# Reading a nanobody's interface with a bacterial PC4-domain protein

The starting design is a 122-residue nanobody set against the strands of its target, a bacterial transcriptional coactivator p15 (PC4) C-terminal domain-containing protein. All structures are modelled, and every binding outcome is predicted from them rather than measured.

Target: MPKPMTKQSPPPAPTKAQPIHEIRLGSVKAAIWENRSEHGTRFNVTLVRLYKDEDQWKSSDSFGRDDLLLLAKVADQVHSWICNQFQA

Starting nanobody: QWQLVESGGGLVQAGGSLRLSCTASGFDVDVQLMGWYRQTAGNEREWVAFILDEDTIDYADSVKGRFTISRDNAKNTVYLQMNSLKPEDTAVYYCATLLIGYPSSGSGYFYWGQGTPVTVSS

Predicted starting complex, target first:
């Protein structure tokens, strides 16, 4: 017998469909999302690699060895940006 | 709300020049992969040019040497300078970018403006 779900696991949908900030270095891009909940505002981050497949650009959530240092630099900049939102 | 607004299209004689502009709102053009595509009636959209960084610019073979993509970050605008225009360059030109979707909704997606028509008469 199916039971109604009384627990909600996924985070609430964002109040807007767009990131509040983005950072890119080379082919690695991050989007920063603001999500509101009963516990306050949270920031979530999406990281992708941009690549050209034939004549079309695509994004992937997978990274090869040669992308990892660039990814680390992007993540560091994103972290600093988020931390600066708490300093006035 | 994100928006791309193209302008600068029109009617021009073969051998002439036009500069297309694409002004973005809601995101910075220097963060995004920005590009130009074009479409003729009855055909799929054809990429024309893209820009990621100053050293990461590419053109379709059919426009190489005649078209130049550039970006003005202060105006949040991408340009396509089209020189030595030919009748086969006649198309609707679209500014486009590849955006990241929210993680739970899937992968990235292309976002286009409404397009600006260019007609090159012989």
């Amino acid at each position: 017998m199916p039971k109604p779900m009384t627990k909600q696991s996924p985070p609430p949908a964002p109040t807007k469909a767009q990131p509040i900030h983005e950072i890119r270095l080379g082919s690695v891009k991050a989007a920063i999302w603001e999500n509101r909940s009963e516990h306050g505002t949270r920031f979530n981050v999406t990281l992708v690699r941009l690549y050209k497949d034939e004549d079309q650009w695509k994004s992937s959530d997978s990274f090869g060895r040669d992308d990892l240092l660039l990814l680390a630099k992007v993540a560091d900049q994103v972290h600093s940006w988020i931390c600066n939102q708490f300093q006035a | 709300q994100w928006q791309l607004v193209e302008s600068g299209g029109g009617l021009v004689q073969a051998g002439g020049s036009l500069r297309l502009s694409c002004t973005a709102s809601g995101f910075d053009v220097d963060v995004q992969l920005m590009g130009w595509y074009r479409q003729t009636a009855g055909n799929e959209r054809e990429w024309v040019a893209f820009i990621l960084d100053e050293d990461t610019i590419d053109y379709a073979d059919s426009v190489k040497g005649r078209f130049t993509i550039s970006r003005d970050n202060a105006k949040n605008t991408v340009y396509l300078q089209m020189n030595s225009l030919k009748p086969e360059d006649t198309a609707v030109y679209y500014c486009a970018t590849l955006l990241i979707g929210y993680p739970s909704s899937g992968s990235g997606y292309f976002y286009w403006g409404q397009g600006t028509p260019v007609t090159v008469s012989s």

Numbering is sequential along each chain and follows no antibody scheme. The binder's first loop, CDR1, meets target Glu22, Arg24 and Lys29. CDR2 rests against target Trp57 and forms salt bridges with Arg24 and Lys52, while CDR3 covers the target's Ala31, Trp33, Thr46 and Val48. Each candidate edits the best design so far and is compared with it.

## Gln32Asn

Q: What happens when this CDR1 amide is shortened?

A: Computed binding holds steady, and the edit is not kept. Gln32 hydrogen-bonds to target Glu22 and Lys29, whereas Asn32, in a shifted pose, reaches only Lys29. The Glu22 bond seems dispensable here.

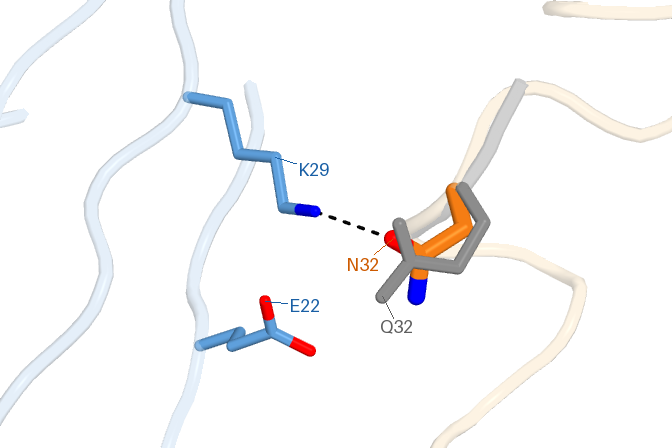
Gln32Asn near target Glu22 and Lys29, with the old binder overlaid on the new pose (old side chain gray, new orange, target residues blue). The close-ups each come from a single predicted structure, whose polar contacts are dashed; a bond that most other predictions lack is treated as absent in the text.

## Gln32Thr

Q: How does threonine fare at the same position?

A: The modelled interface deteriorates. The candidate cannot be placed reliably; perhaps a short, branched side chain reaches neither of glutamine's target partners, Glu22 and Lys29.

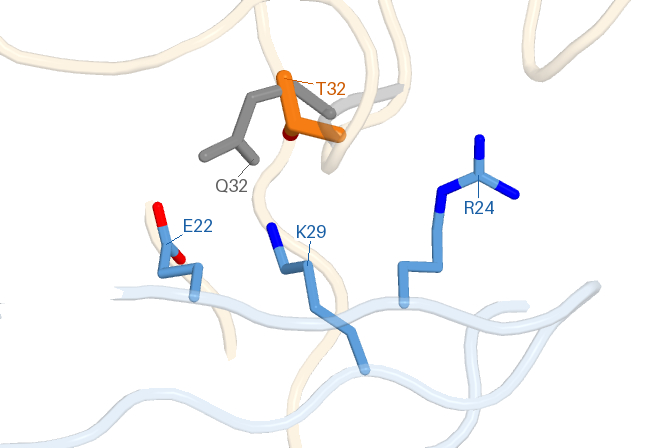
Gln32Thr overlaid on the earlier pose, with target Glu22, Arg24 and Lys29.

## Ser107Arg

Q: What does a long, positive side chain do in CDR3?

A: Computed binding goes up, and Arg107 is carried forward. Serine has no stable partner, and arginine only grazes target Ser59. The pose shifts, however, and binder Gly106 gains a backbone hydrogen bond to Ser59, so the benefit may be indirect.

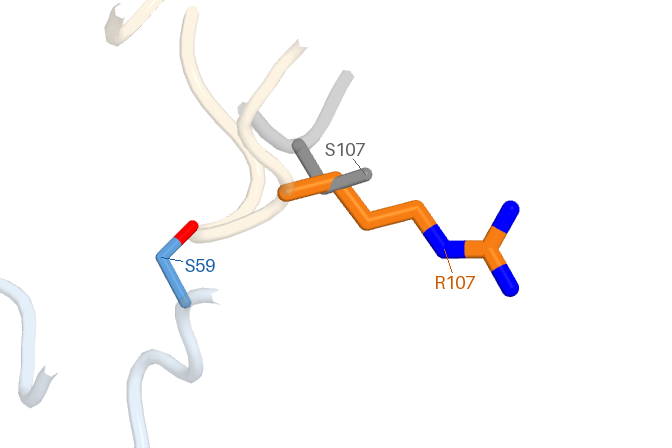
Ser107Arg beside target Ser59.

## Gln32Tyr/Gly108Thr

Q: What if both CDR1 and CDR3 gain bulk?

A: The modelled interface deteriorates sharply, leaving no dependable pose. Tyrosine may disrupt Gln32's bonds to target Glu22 and Lys29, or threonine may disturb Gly108's backbone bond to target Ser59.

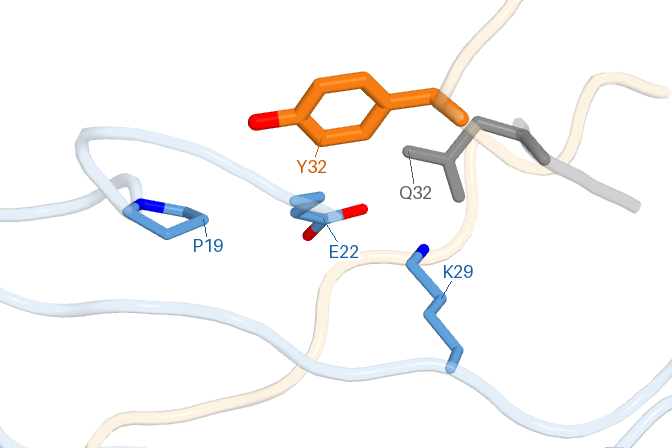
Gln32Tyr with target Pro19, Glu22 and Lys29.

## Leu33Asp/Ile100Leu

Q: How do an acid in CDR1 and a rebranched side chain in CDR3 combine?

A: Computed binding goes down. Position 33 trades packing against target Trp57 for a salt bridge to Lys29 and contact with Leu50. Leu100 keeps isoleucine's partners and adds target Ala30. But the pose moves, and binder Gly106 and Gly108 lose their bonds to target Ser59. The losses apparently outweigh a new salt bridge.

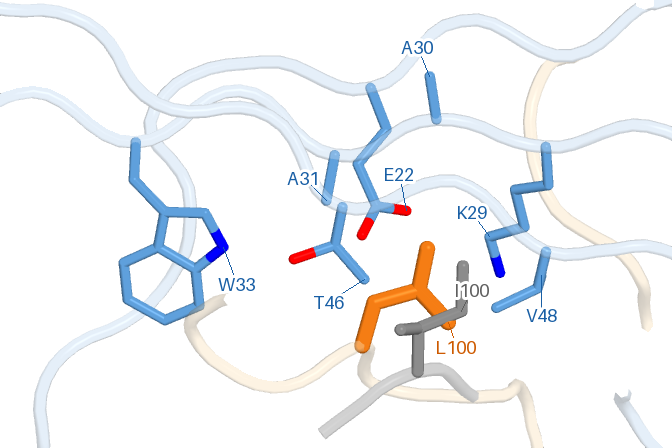
Ile100Leu among target Lys29, Ala30, Ala31, Thr46 and Val48.

## Asp30Leu/Ile100Tyr

Q: Suppose CDR1 loses a charge while CDR3 gains a ring?

A: Computed binding goes down steeply, and the pose is uncertain. Asp30 bonds to target Arg24 through its backbone, which leucine could also do. Tyrosine may be too large for Ile100's site by target Ala31 and Val48, though neither edit is tested alone.

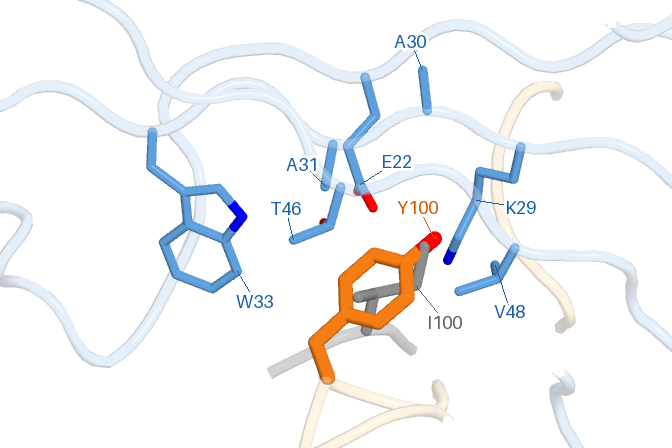
Ile100Tyr with target Lys29, Ala31, Thr46 and Val48.

## Ser104Gly

Q: What follows from removing a small CDR3 side chain?

A: The modelled interface deteriorates. Serine's faint contact with target Thr46 disappears, the pose shifts, and binder Gly106 loses its bond to target Ser59. Glycine may leave the loop too flexible.

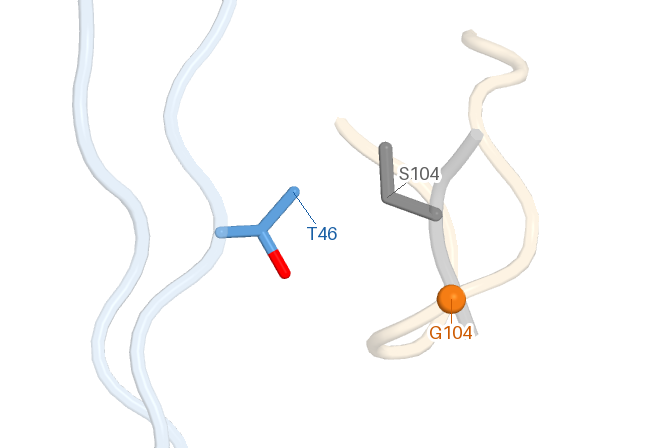
Ser104Gly beside target Thr46.

## Leu52His/Gly108Ser

Q: How are polar side chains received at these CDR2 and CDR3 positions?

A: Computed binding goes far down, with no trustworthy placement. Leu52 lies against target Arg24 and Trp57, a site that may suit histidine poorly. The edit at Gly108, whose backbone bonds to target Ser59, could also contribute.

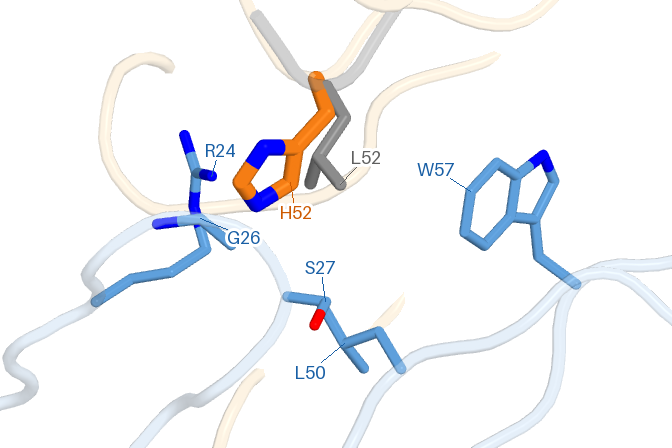
Leu52His overlaid on the earlier pose, with target Arg24, Leu50 and Trp57.

## Gln32Ser/Gly106Tyr

Q: What if CDR1 sheds bulk and CDR3 adds it?

A: The modelled interface deteriorates, and the pose is unresolved. Serine may fall short of target Glu22 and Lys29, or tyrosine may upset Gly106's backbone bond to target Ser59.

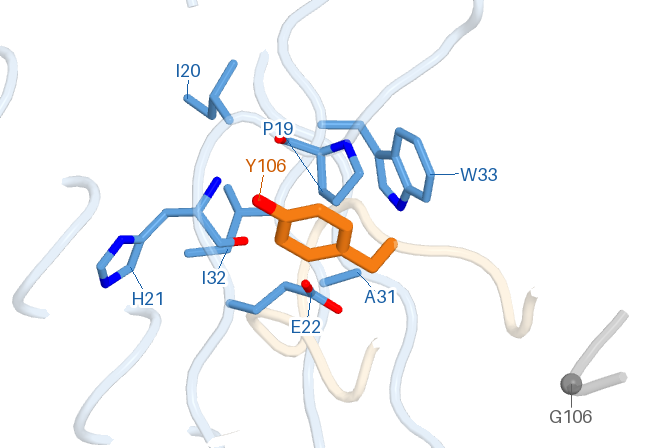
Gly106Tyr overlaid on the earlier pose, near target Pro19, Glu22 and Trp33.

## Gly106His

Q: And histidine alone at this CDR3 position?

A: Computed binding is about the same, so glycine stays. His106 keeps the backbone bond to target Ser59, touches Ser60 and hydrogen-bonds to Asp61. Additional contacts need not bring a predicted gain.

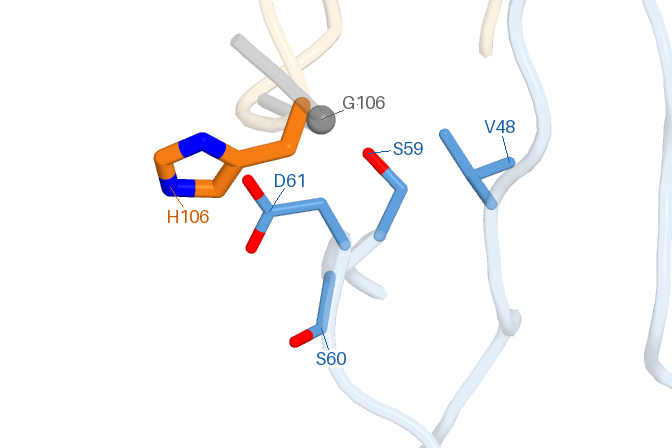
Gly106His with target Ser59, Ser60 and Asp61.

## Phe50Trp

Q: What does a larger aromatic ring do in CDR2?

A: The modelled interface is essentially unchanged, and Phe50 remains. Either ring leans on target Trp57, suggesting that phenylalanine already provides the useful contact.

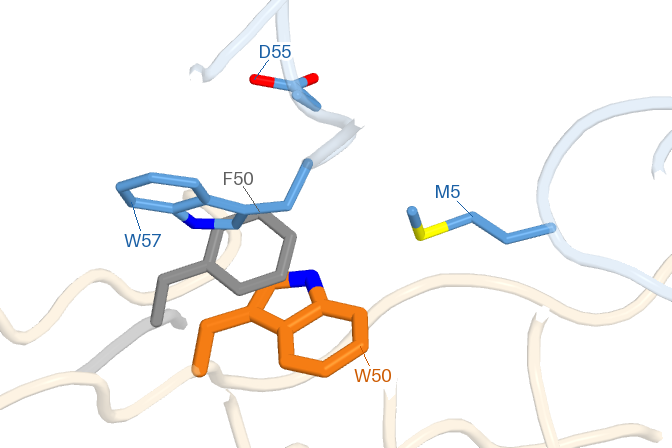
Phe50Trp with target Met5, Asp55 and Trp57.

## Gln32His/Phe110Trp

Q: What comes of histidine in CDR1 with tryptophan in CDR3?

A: The modelled interface improves greatly, and both edits are kept. In a shifted pose, His32 lies against target Glu22 and hydrogen-bonds to it, while binder positions 32 and 98 lose their bonds to target Lys29. Position 110 moves from target Gln56 to Trp57, plausibly adding aromatic packing. Either edit could be responsible.

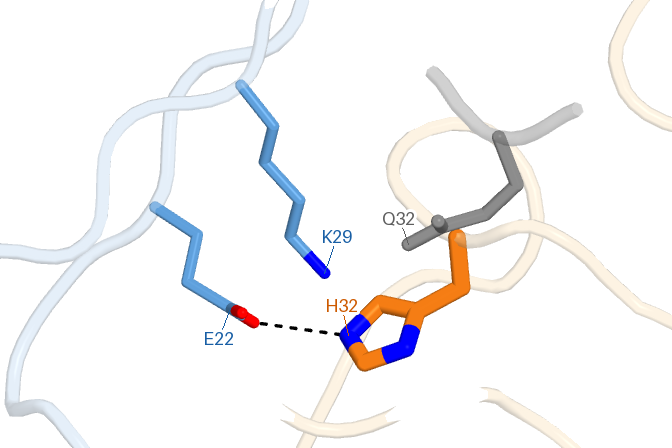
Gln32His with target Glu22 and Lys29.

## Tyr102Pro/Gly108Ser

Q: How does CDR3 respond to a more restricted backbone?

A: Computed binding goes up, making this the best design so far. Pro102 retains contact with target Trp33 and adds Lys16. Ser108 hydrogen-bonds to target Ser59, as glycine's backbone did, though binder Gly106 lets go. Binder Pro103 now meets target Trp33, and binder Tyr109 bonds to the backbone of target Lys16. Together, the edits may steady the loop.

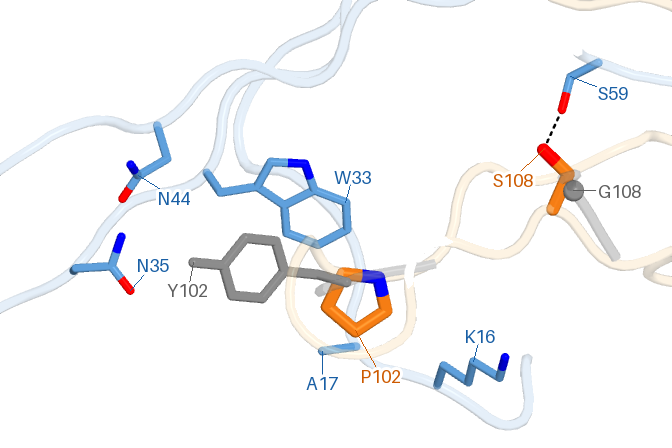
Tyr102Pro/Gly108Ser with target Lys16, Trp33 and Ser59.

## Asp28Thr/Ser104Gly

Q: What about removing a CDR1 charge and a CDR3 side chain?

A: The modelled interface deteriorates. Neither position holds the target steadily, before or after, yet binder Trp2 leaves target Pro14 and binder Tyr109 loses its bond to target Lys16. Loosening by glycine is again plausible.

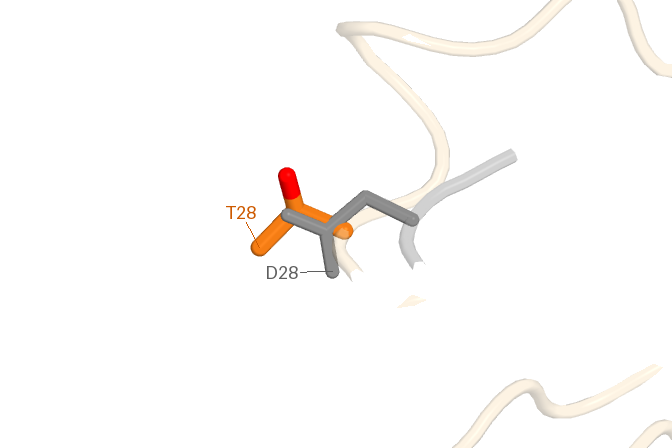
Asp28Thr, with no target residue near enough to draw.

## Phe27Tyr

Q: What is the effect of one added hydroxyl in CDR1?

A: Computed binding goes down sharply. Both rings merely brush target Glu22, and tyrosine also skims Gln18, which explains little. Despite new bonds elsewhere, binder Leu99, Tyr109 and Tyr111 lose interactions with target Pro14, Lys16 and Pro12, respectively, which may account for the cost.

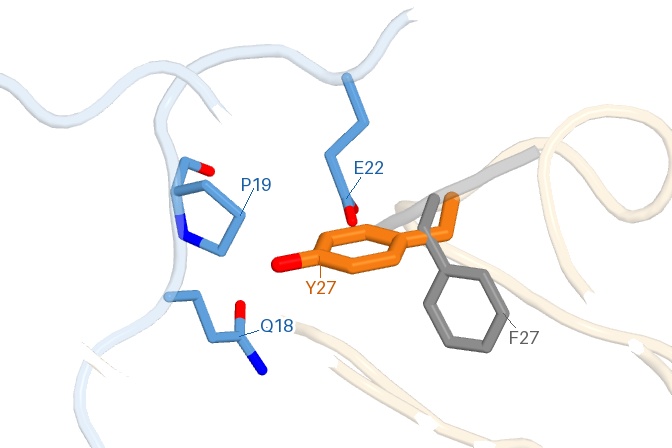
Phe27Tyr with target Gln18, Pro19 and Glu22.

## Asp30Glu/Gly106Glu

Q: What do glutamates in CDR1 and CDR3 bring?

A: Computed binding stays level, and neither is kept. Glu30 preserves the backbone bond to target Arg24. Position 106, previously unengaged, forms a salt bridge with target Lys16, but binder Tyr109 loses its bond to that residue, perhaps an even exchange.

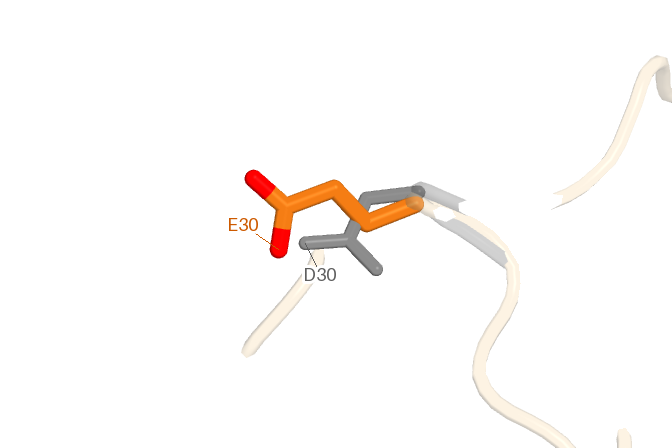
Asp30Glu, with no target residue within drawing range.

## Asp30Glu/Ser104Gly

Q: What if that CDR1 glutamate comes with glycine in CDR3?

A: This time computed binding goes down. The bond to target Arg24 persists and position 104 remains unengaged, but the pose shifts, and binder Pro102 and Tyr109 lose interactions with target Lys16. Glycine is the likelier cause, since it also hurts alone.

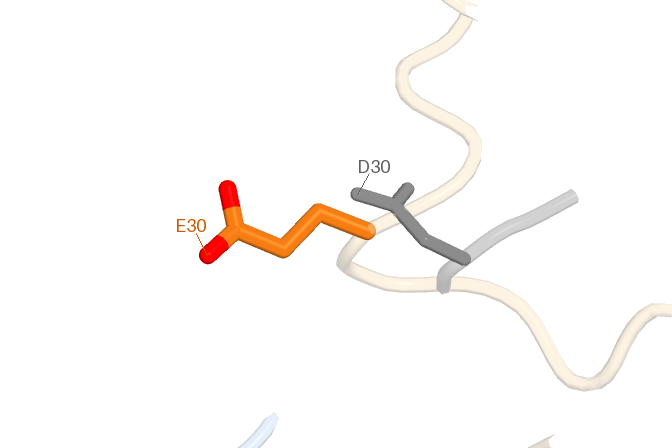
Asp30Glu, with no target residue close enough to show.

## His32Asn/Ile100Asn

Q: How does asparagine fare in both CDR1 and CDR3?

A: The modelled interface deteriorates. Asn32 bonds to target Glu22 and Lys29 but lacks histidine's packing. Asn100 stays in isoleucine's site and hydrogen-bonds to target Thr46, while the shifted binder loses packing at target Pro14 and Lys16. Burying an amide may cost more than its bonds repay, although the edits are not separated.

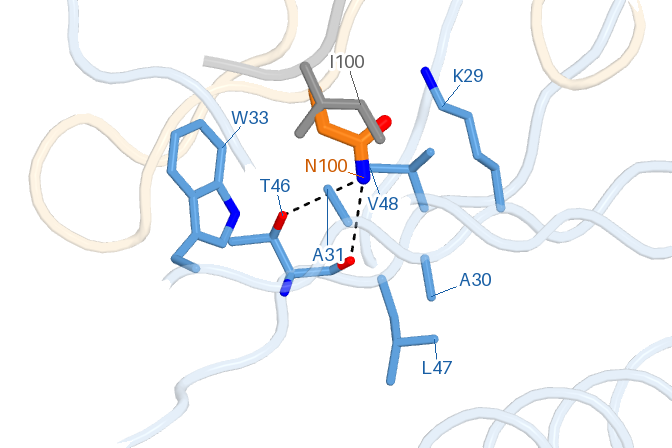
Ile100Asn with target Lys29, Ala31, Thr46 and Val48.

## What the predictions favor

The best design overall carries Gln32His/Tyr102Pro/Ser107Arg/Gly108Ser/Phe110Trp. Its computed binding is far above the start's, and its interface is predicted with moderate confidence.

Final nanobody: QWQLVESGGGLVQAGGSLRLSCTASGFDVDVHLMGWYRQTAGNEREWVAFILDEDTIDYADSVKGRFTISRDNAKNTVYLQMNSLKPEDTAVYYCATLLIGPPSSGRSYWYWGQGTPVTVSS

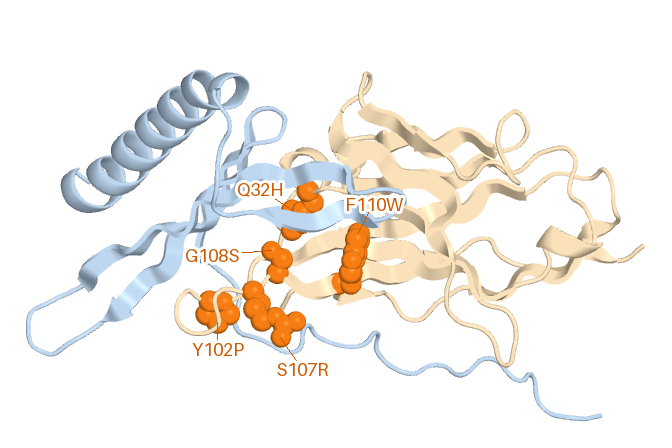
The final complex, target pale blue and binder pale orange, with side chains that differ from the start as orange spheres.

The predictions favor hydrophobic and aromatic side chains around target Trp57, supplied by binder Leu33, Phe50, Leu52 and Trp110. They also favor aliphatic Ile100 over target Ala31 and Val48, and prolines 102 and 103 against target Trp33. Binder Trp2, Leu99, Tyr109 and Tyr111 hold the target's loop from Pro12 to Pro19.

Among polar positions, binder residue 32 appears to need enough reach to bond with target Glu22 or Lys29, and a small residue at 108 suits target Ser59. Arg107 is the only edit shown to help alone. Binder Asp53 and Asp58 pair with target Arg24 and Lys52, though no candidate tests them.

The predictions disfavor tyrosine at binder position 27, threonine at 32 and glycine at 104. Less certainly, because those edits come in pairs, they disfavor polar replacements at 33, 52 and 100. Preserving the existing packing and loop shape appears to matter more than adding hydrogen bonds or salt bridges.